# Fitting a nanobody to a strand edge between charged patches on a FERM domain

An exposed strand edge needs precisely placed backbone partners, while charged side chains beside it are costly to bury without a compensating partner. This site on a FERM domain-containing protein from Rhabditida poses both problems to a nanobody. Nothing here has been assayed: the structures and all effects on binding are model predictions.

Target sequence: MTRNPSGSSCARGWILLSLCLGCFTPTDRFLPYLQCFIRQTCPAGRFAEYIESKLKRTLSNGTRNYPPNSVEIQASKMRKPVSIHITFMDGTIITVCVDSATTSREICDELAECISLKDSFGFSLYITYFDKVVSLGCGMDHIMDAISQCEQYATETAKEVVNPLWRFFYRKEIFSPWHDPR

Starting nanobody: QVQLVESGGGSVQAGGSLRLSCAASGSISSFNAMAWFRQAPGKGREGVAVIAGTPDYADAVKGRFTISQDNAKNTLYLQMNSLKPEDTAMYYCAATNRVVSKSRIGNPSRYQYWGQGTQVTVSS

Backbone model:
Amino acid sequence: MTRNPSGSSCARGWILLSLCLGCFTPTDRFLPYLQCFIRQTCPAGRFAEYIESKLKRTLSNGTRNYPPNSVEIQASKMRKPVSIHITFMDGTIITVCVDSATTSREICDELAECISLKDSFGFSLYITYFDKVVSLGCGMDHIMDAISQCEQYATETAKEVVNPLWRFFYRKEIFSPWHDPR
Amino acid sequence: QVQLVESGGGSVQAGGSLRLSCAASGSISSFNAMAWFRQAPGKGREGVAVIAGTPDYADAVKGRFTISQDNAKNTLYLQMNSLKPEDTAMYYCAATNRVVSKSRIGNPSRYQYWGQGTQVTVSS
């Protein structure tokens, strides 16, 4: 593979662009110019296809409310998806592979199929960190925003770094009047 | 339109090795997951190995099979060592941008793109 001049700096710039486009949509007026730029100037190694795929996901699932978190930064450097462990109430752990655009709905749909759950009514995705338990639902919330919120909380409160910093759970909501089978 | 084309299948004696290849038309690094599935006659399609950041394997093939990607050649591989007659099947390459679970390698309903398959036959 032929190396570009200043290839190390160029590759870092394209990684940064892929990170941004994996999280945020450009304005409608800017989008066509950006797409042309990517196609015309992208370096070798199929960066154009990679970045366009991330942009397509972001356009489909909407823009993020938080910047990329540490997990997203590492995944973008390696051009790999992210693995997340989801714990069920019986202690079973299911690992799912996600990206920056993944919504709670997409995870809930996969988990229900994995356990052959015919009626997922009332089930929800949760994140826990420190003393907090936050419902993410099974809607359009971005799961990576939840991780970003967790990292921001840890930084703002000067909390000790723990491992794992956060955990995901999938469980039935107990007191939802519209979703309670009682 | 993503196209996947498998190659490298064939006949081999038990204990032998084969390397399957899957050439893709789009960037393989853009998929959330790529996987190998297999289907023996009279049986359902079952997951063999998945790569989604990291590789994972069905219990029946752990330690014998290796899934890998070569981004420069835009190709997914399955190195199959210590082959057994029960590994005889049609092997399929698959890819998806959907969320997938690794806990039951792999759920075929989540894979959006499929190759036509390549036959692997292991004789005694």

Numbering runs sequentially along each chain, without an antibody scheme. Initially, the nanobody's CDR3 pairs with target strand residues T95 and C97 and reaches the acidic helix carrying E110 and E113. CDR1 lies against target R46, Y50, R79, C97 and V98. Each candidate is compared with the working design, the best one so far.

## S to V at position 30, K to R at position 102

With V30 in CDR1 and R102 in CDR3, predicted affinity decreases. Originally, S30 rests against target Y50, while K102 pairs its backbone with target T95 and lies across T95 and C97. The candidate has no reliable pose, so neither mutation can be singled out.

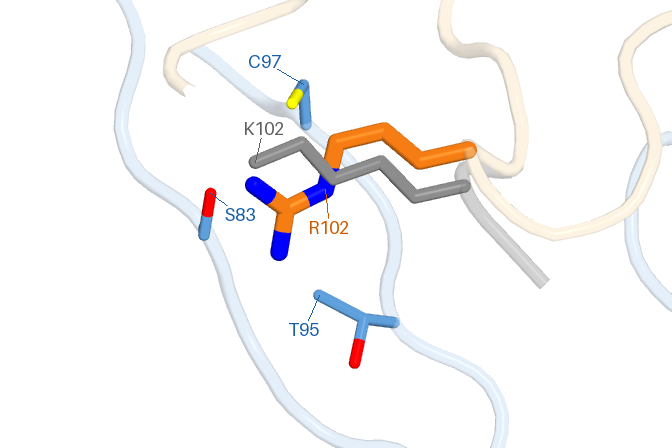
K to R at position 102 near target S83, T95 and C97, with the old side chain gray, the new one orange and target residues blue. Dashes in these pictures mark polar contacts in a single prediction; the text follows the consensus of the predictions, so the two can differ.

## R to P at position 110

Proline at this CDR3 position is predicted to weaken binding. The binder's R110 forms salt bridges with target E110 and E113 and hydrogen-bonds to the D109 backbone. No dependable pose emerges, but losing that charge and constraining the loop are both plausible costs.

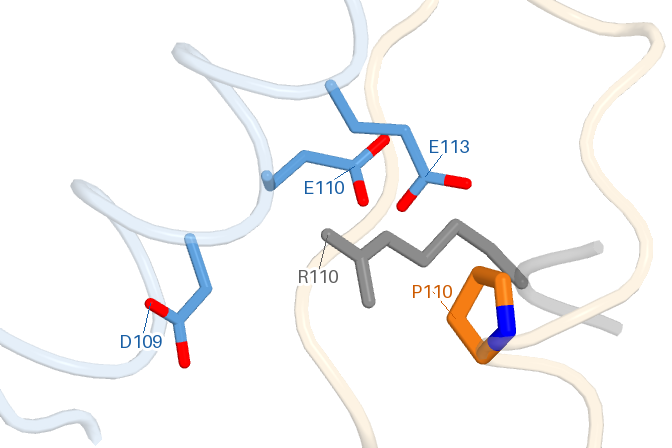
R to P at position 110, with target D109, E110 and E113.

## S to Y at position 30, R to I at position 104, S to A at position 109

Predicted affinity is lower with Y30, I104 and A109. S30 touches target Y50, whereas CDR3 residues R104 and S109 only graze target C114 and E113, respectively. The new pose is uncertain, leaving the cause unresolved.

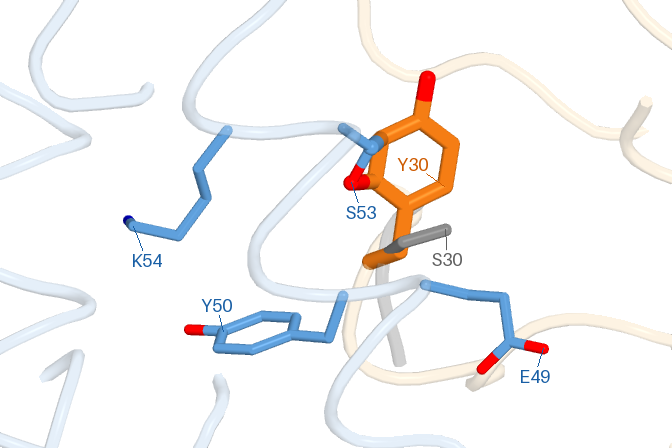
S to Y at position 30, with target E49, Y50, S53 and K54.

## N to L at position 32

Leucine in this CDR1 position increases predicted affinity greatly. N32 hydrogen-bonds to the backbone of target C97 and contacts C97 and V98. L32 gives up the bond but keeps the packing, suggesting that this patch prefers a nonpolar neighbor.

Elsewhere, binder A24 and S29 gain hydrogen bonds to target R46 and R79, while binder R110 loses its salt bridge to E113. Binder V99 trades target V96 for T102. L32 enters the working design.

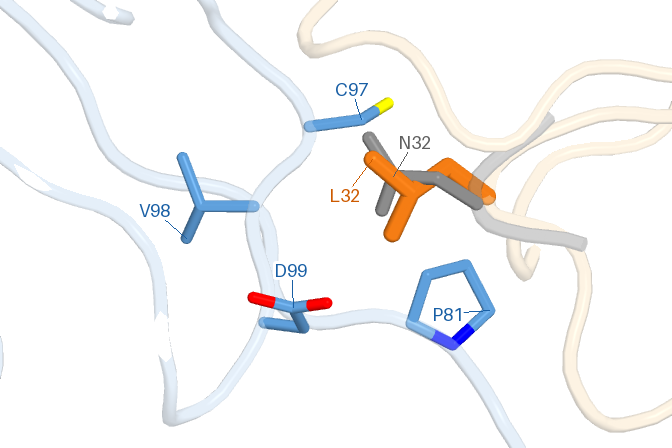
N to L at position 32, with target P81, C97, V98 and D99.

## L to F at position 32

Predicted affinity falls sharply with F32, and no trustworthy pose remains. The rigid ring may not fit where leucine nestles against target C97 and V98, so hydrophobicity alone seems insufficient.

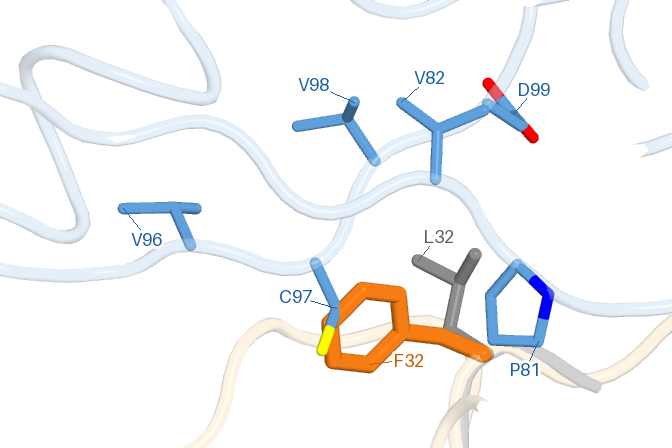
L to F at position 32, laid onto the earlier design's pose, with target P81, V82, V96, C97, V98 and D99.

## S to D at position 29

Aspartate here in CDR1 leaves predicted affinity essentially unchanged. S29 contacts target Y50 and hydrogen-bonds to R79, but D29 keeps only Y50, forming no salt bridge. Binder hydrogen bonds to target R46 and S53 also disappear. The contacts do not explain the tie, and the working design keeps serine.

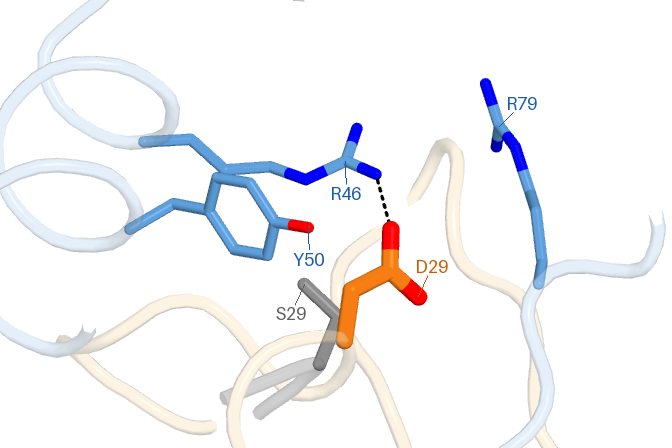
S to D at position 29, with target R46, Y50 and R79.

## G to P at position 26

P26 in CDR1 is predicted to weaken binding severely. Glycine only brushes target R46 and E49, whereas proline makes a backbone hydrogen bond to R46 and presses against E49. However, binder A24, S27 and S29 lose interactions with target R46, Y50 and R79, respectively. Proline's restricted backbone may pull its neighbors out of place.

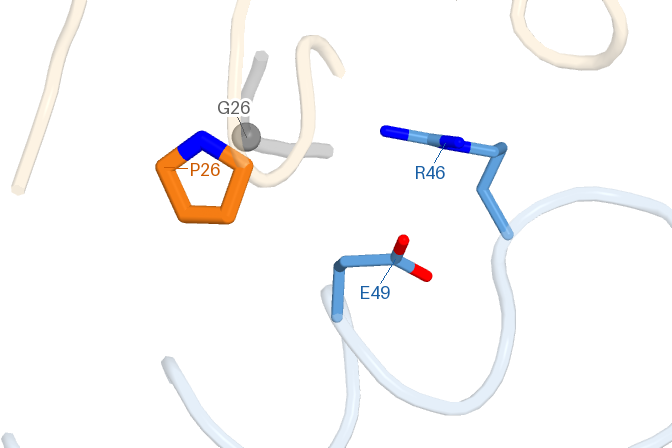
G to P at position 26, with target R46 and E49.

## G to R at position 26, S to R at position 101

With both arginines, predicted affinity decreases. In CDR3, R101 replaces serine's side-chain hydrogen bond to target E110 with salt bridges to E110 and E113, and reaches C114. R26 only grazes target E49. CDR1 gains some contacts but loses the same ones as with P26, which may outweigh the new charge pairing.

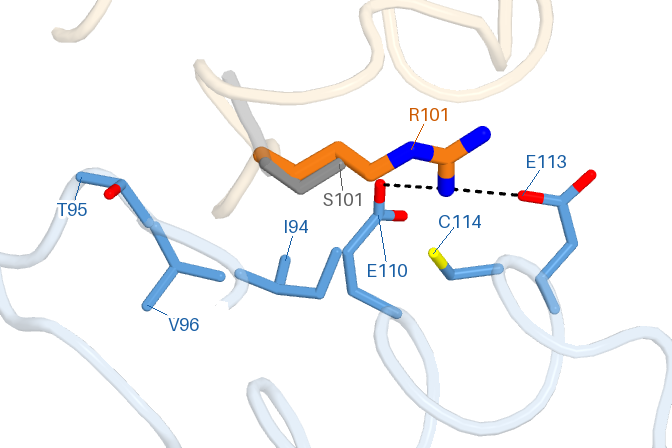
S to R at position 101, with target I94, T95, V96, E110, E113 and C114.

## S to W at position 30, L to M at position 32

Predicted affinity is far lower for W30 with M32. In the working design, S30 contacts target Y50 and hydrogen-bonds to S53, while L32 covers C97 and V98. Tryptophan could crowd the helix and methionine could fit less snugly, but there is no credible pose to check.

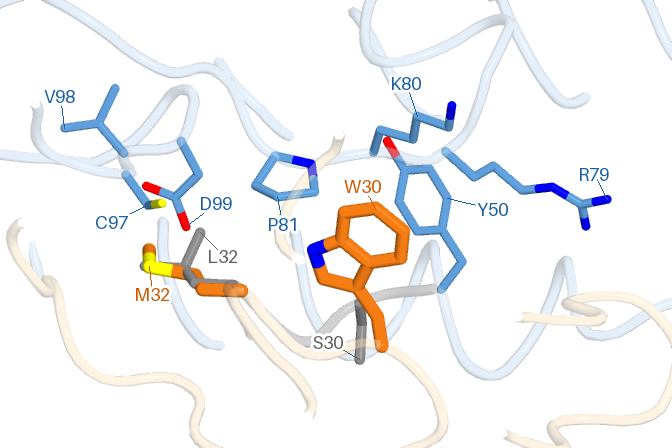
L to M at position 32 and S to W at position 30, with target Y50, R79, K80, P81, C97, V98 and D99.

## S to H at position 101, R to G at position 110

H101 and G110 together are predicted to weaken binding greatly. Both replaced residues hold target E110, S101 through hydrogen bonds and R110 through a salt bridge. Disturbing both may loosen CDR3, though the candidate's placement is unresolved.

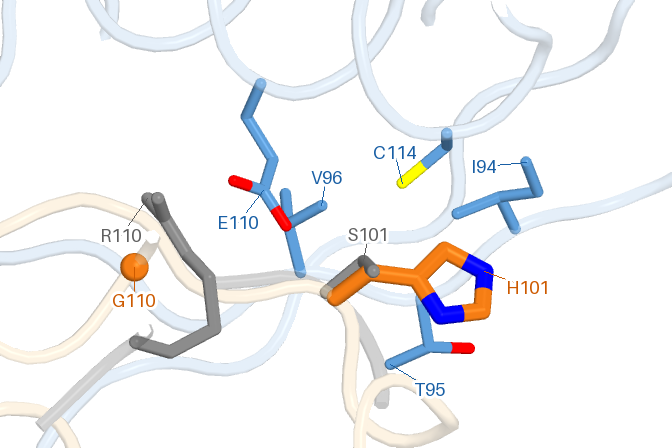
S to H at position 101 and R to G at position 110, with target I94, T95, V96, E110 and C114.

## S to P at position 27, A to S at position 52

Predicted affinity decreases with P27 in CDR1 and S52 in CDR2. P27 keeps target E49 but exchanges Y50 for R46, and S52 sits closer against target C97 than alanine does. CDR3 gains polar contacts with target T95 and E113, yet binder A24 loses its bond to R46 and S29 releases R79. Again, disturbance around CDR1 may be the larger effect.

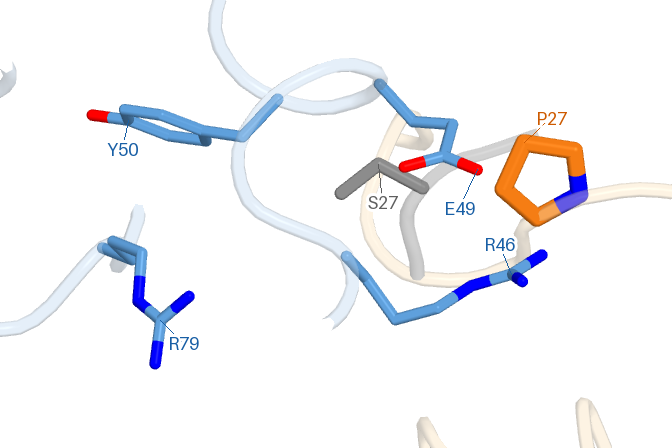
S to P at position 27, with target R46, E49, Y50 and R79.

## S to V at position 29, L to Y at position 32, V to A at position 99

Combining V29, Y32 and A99 lowers predicted affinity steeply, with no reliable pose. Valine cannot make serine's hydrogen bond to target R79, tyrosine puts a ring beside C97 and V98, and alanine shortens a CDR3 side chain resting on target T102 and E106. Any of these could contribute.

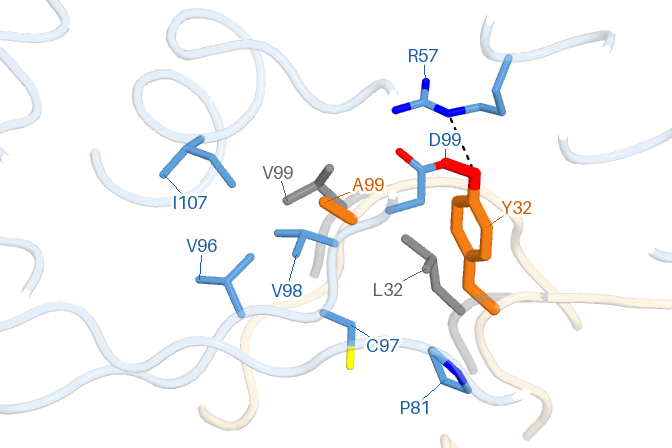
L to Y at position 32 and V to A at position 99, with target R57, P81, V96, C97, V98, D99 and I107.

## S to D at position 29, K to Y at position 102

D29 with Y102 is predicted to strengthen binding. This time D29 replaces serine's hydrogen bond to target R79 with a salt bridge. Y102 retains lysine's backbone pairing with target T95 and its packing on T95 and C97, where a flat ring may cover the strand better. Since D29 alone is neutral, tyrosine probably matters, alone or in cooperation with it. Both join the working design.

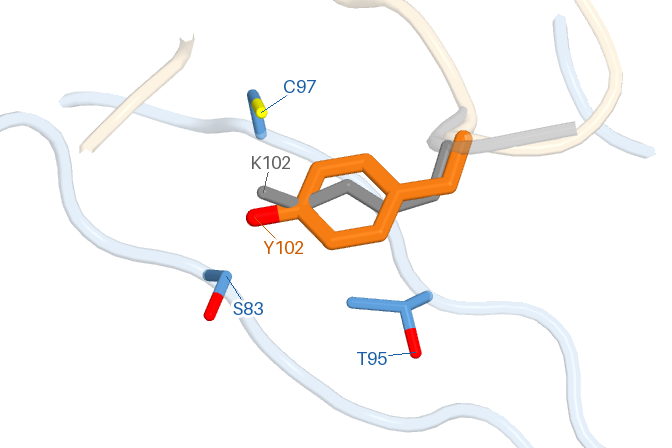
K to Y at position 102, with target S83, T95 and C97.

## G to P at position 26, A to I at position 52, R to I at position 104

Predicted affinity is much lower with P26, I52 and I104, and the pose is uncertain. G26 and A52 make only glancing contacts, but R104 by now lies along target E110, E113 and C114, with a salt bridge to E110. Isoleucine cannot supply that charge, and P26 is already unfavorable alone.

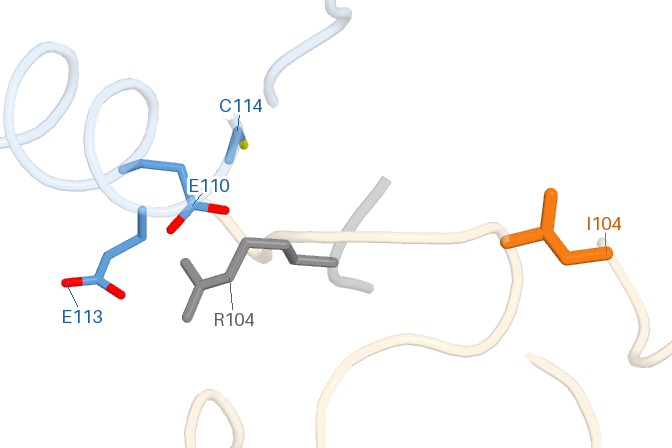
R to I at position 104, laid onto the earlier design's pose, with target E110, E113 and C114.

## R to M at position 104

With M104 alone, predicted affinity decreases sharply. Methionine loses arginine's salt bridge and scarcely reaches target E110 and C114. Binder R110 picks up target E113, while S25 loses its backbone bond to R46. A long side chain without the charge appears inadequate against this acidic helix.

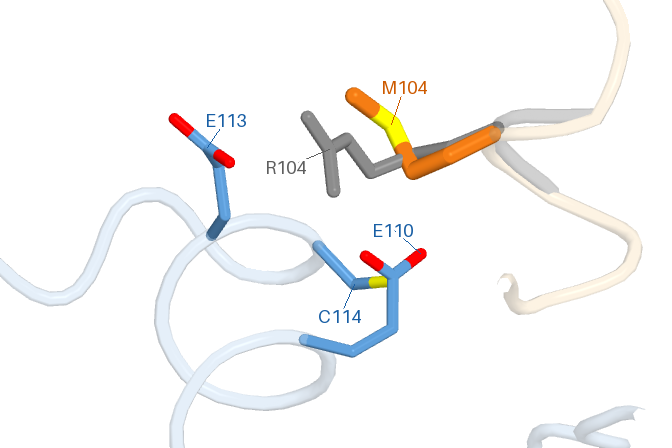
R to M at position 104, with target E110, E113 and C114.

## S to F at position 30, L to Y at position 32

F30 and Y32 are predicted to weaken binding drastically. They replace serine beside target Y50 and leucine beside C97 and V98. Crowding would fit the earlier aromatic mutations here, but no convincing pose confirms it.

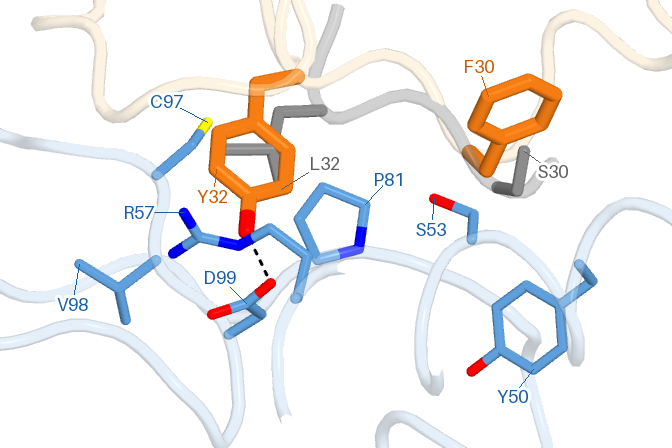
L to Y at position 32 and S to F at position 30, with target Y50, S53, R57, P81, C97, V98 and D99.

## N to T at position 97, V to I at position 100, S to A at position 101

Predicted affinity increases with T97, I100 and A101 in CDR3. Binder T97, like asparagine, only skims target S53 and R57, and I100 preserves the backbone pairing with target C97. A101 loses serine's side-chain hydrogen bond to target E110 but keeps the backbone bond and packing. Binder S30 no longer rests on Y50. These contacts do not explain the gain or assign it to one mutation. All three are kept.

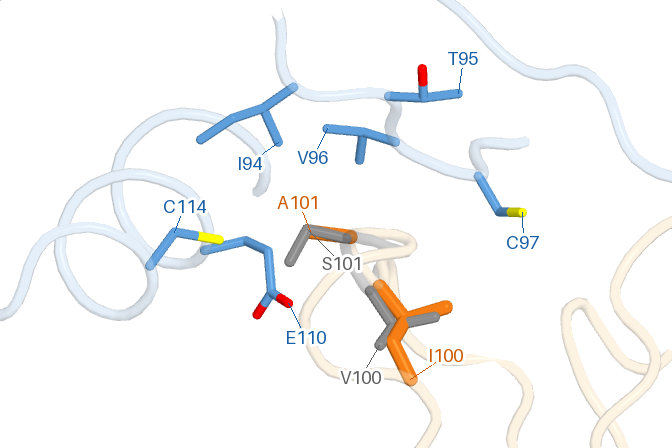
S to A at position 101 and V to I at position 100, with target I94, T95, V96, C97, E110 and C114.

## What this target wants

That last candidate is the best overall, carrying D29, L32, T97, I100, A101 and Y102. Its modelled interface is confident, and its predicted affinity is far higher than the starting design's.

Final nanobody: QVQLVESGGGSVQAGGSLRLSCAASGSIDSFLAMAWFRQAPGKGREGVAVIAGTPDYADAVKGRFTISQDNAKNTLYLQMNSLKPEDTAMYYCAATTRVIAYSRIGNPSRYQYWGQGTQVTVSS

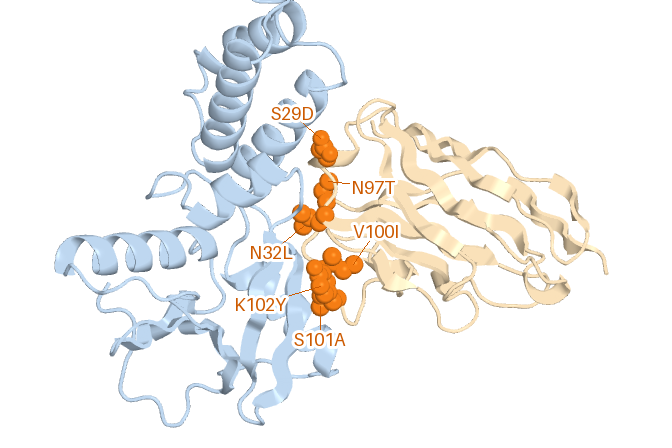
The final complex, with the target pale blue, the binder pale orange and side chains that differ from the start as orange spheres.

The predictions favor backbone pairing from binder positions 100 and 102 to target C97 and T95, with leucine at binder position 32 against C97 and V98. They favor arginines at binder positions 104 and 110 facing target E110. Y102 over the strand and D29 beside target R79 are supported as a pair, and T97, I100 and small A101 as a group.

The predictions argue against phenylalanine at position 32, proline at 26 or 110, and removing the charge at 104. Larger residues at position 30 also look risky, though they appear only in combinations. Extra salt bridges do not guarantee higher predicted affinity, particularly when the binder's CDR1 region gives up its existing contacts with target R46, Y50 and R79.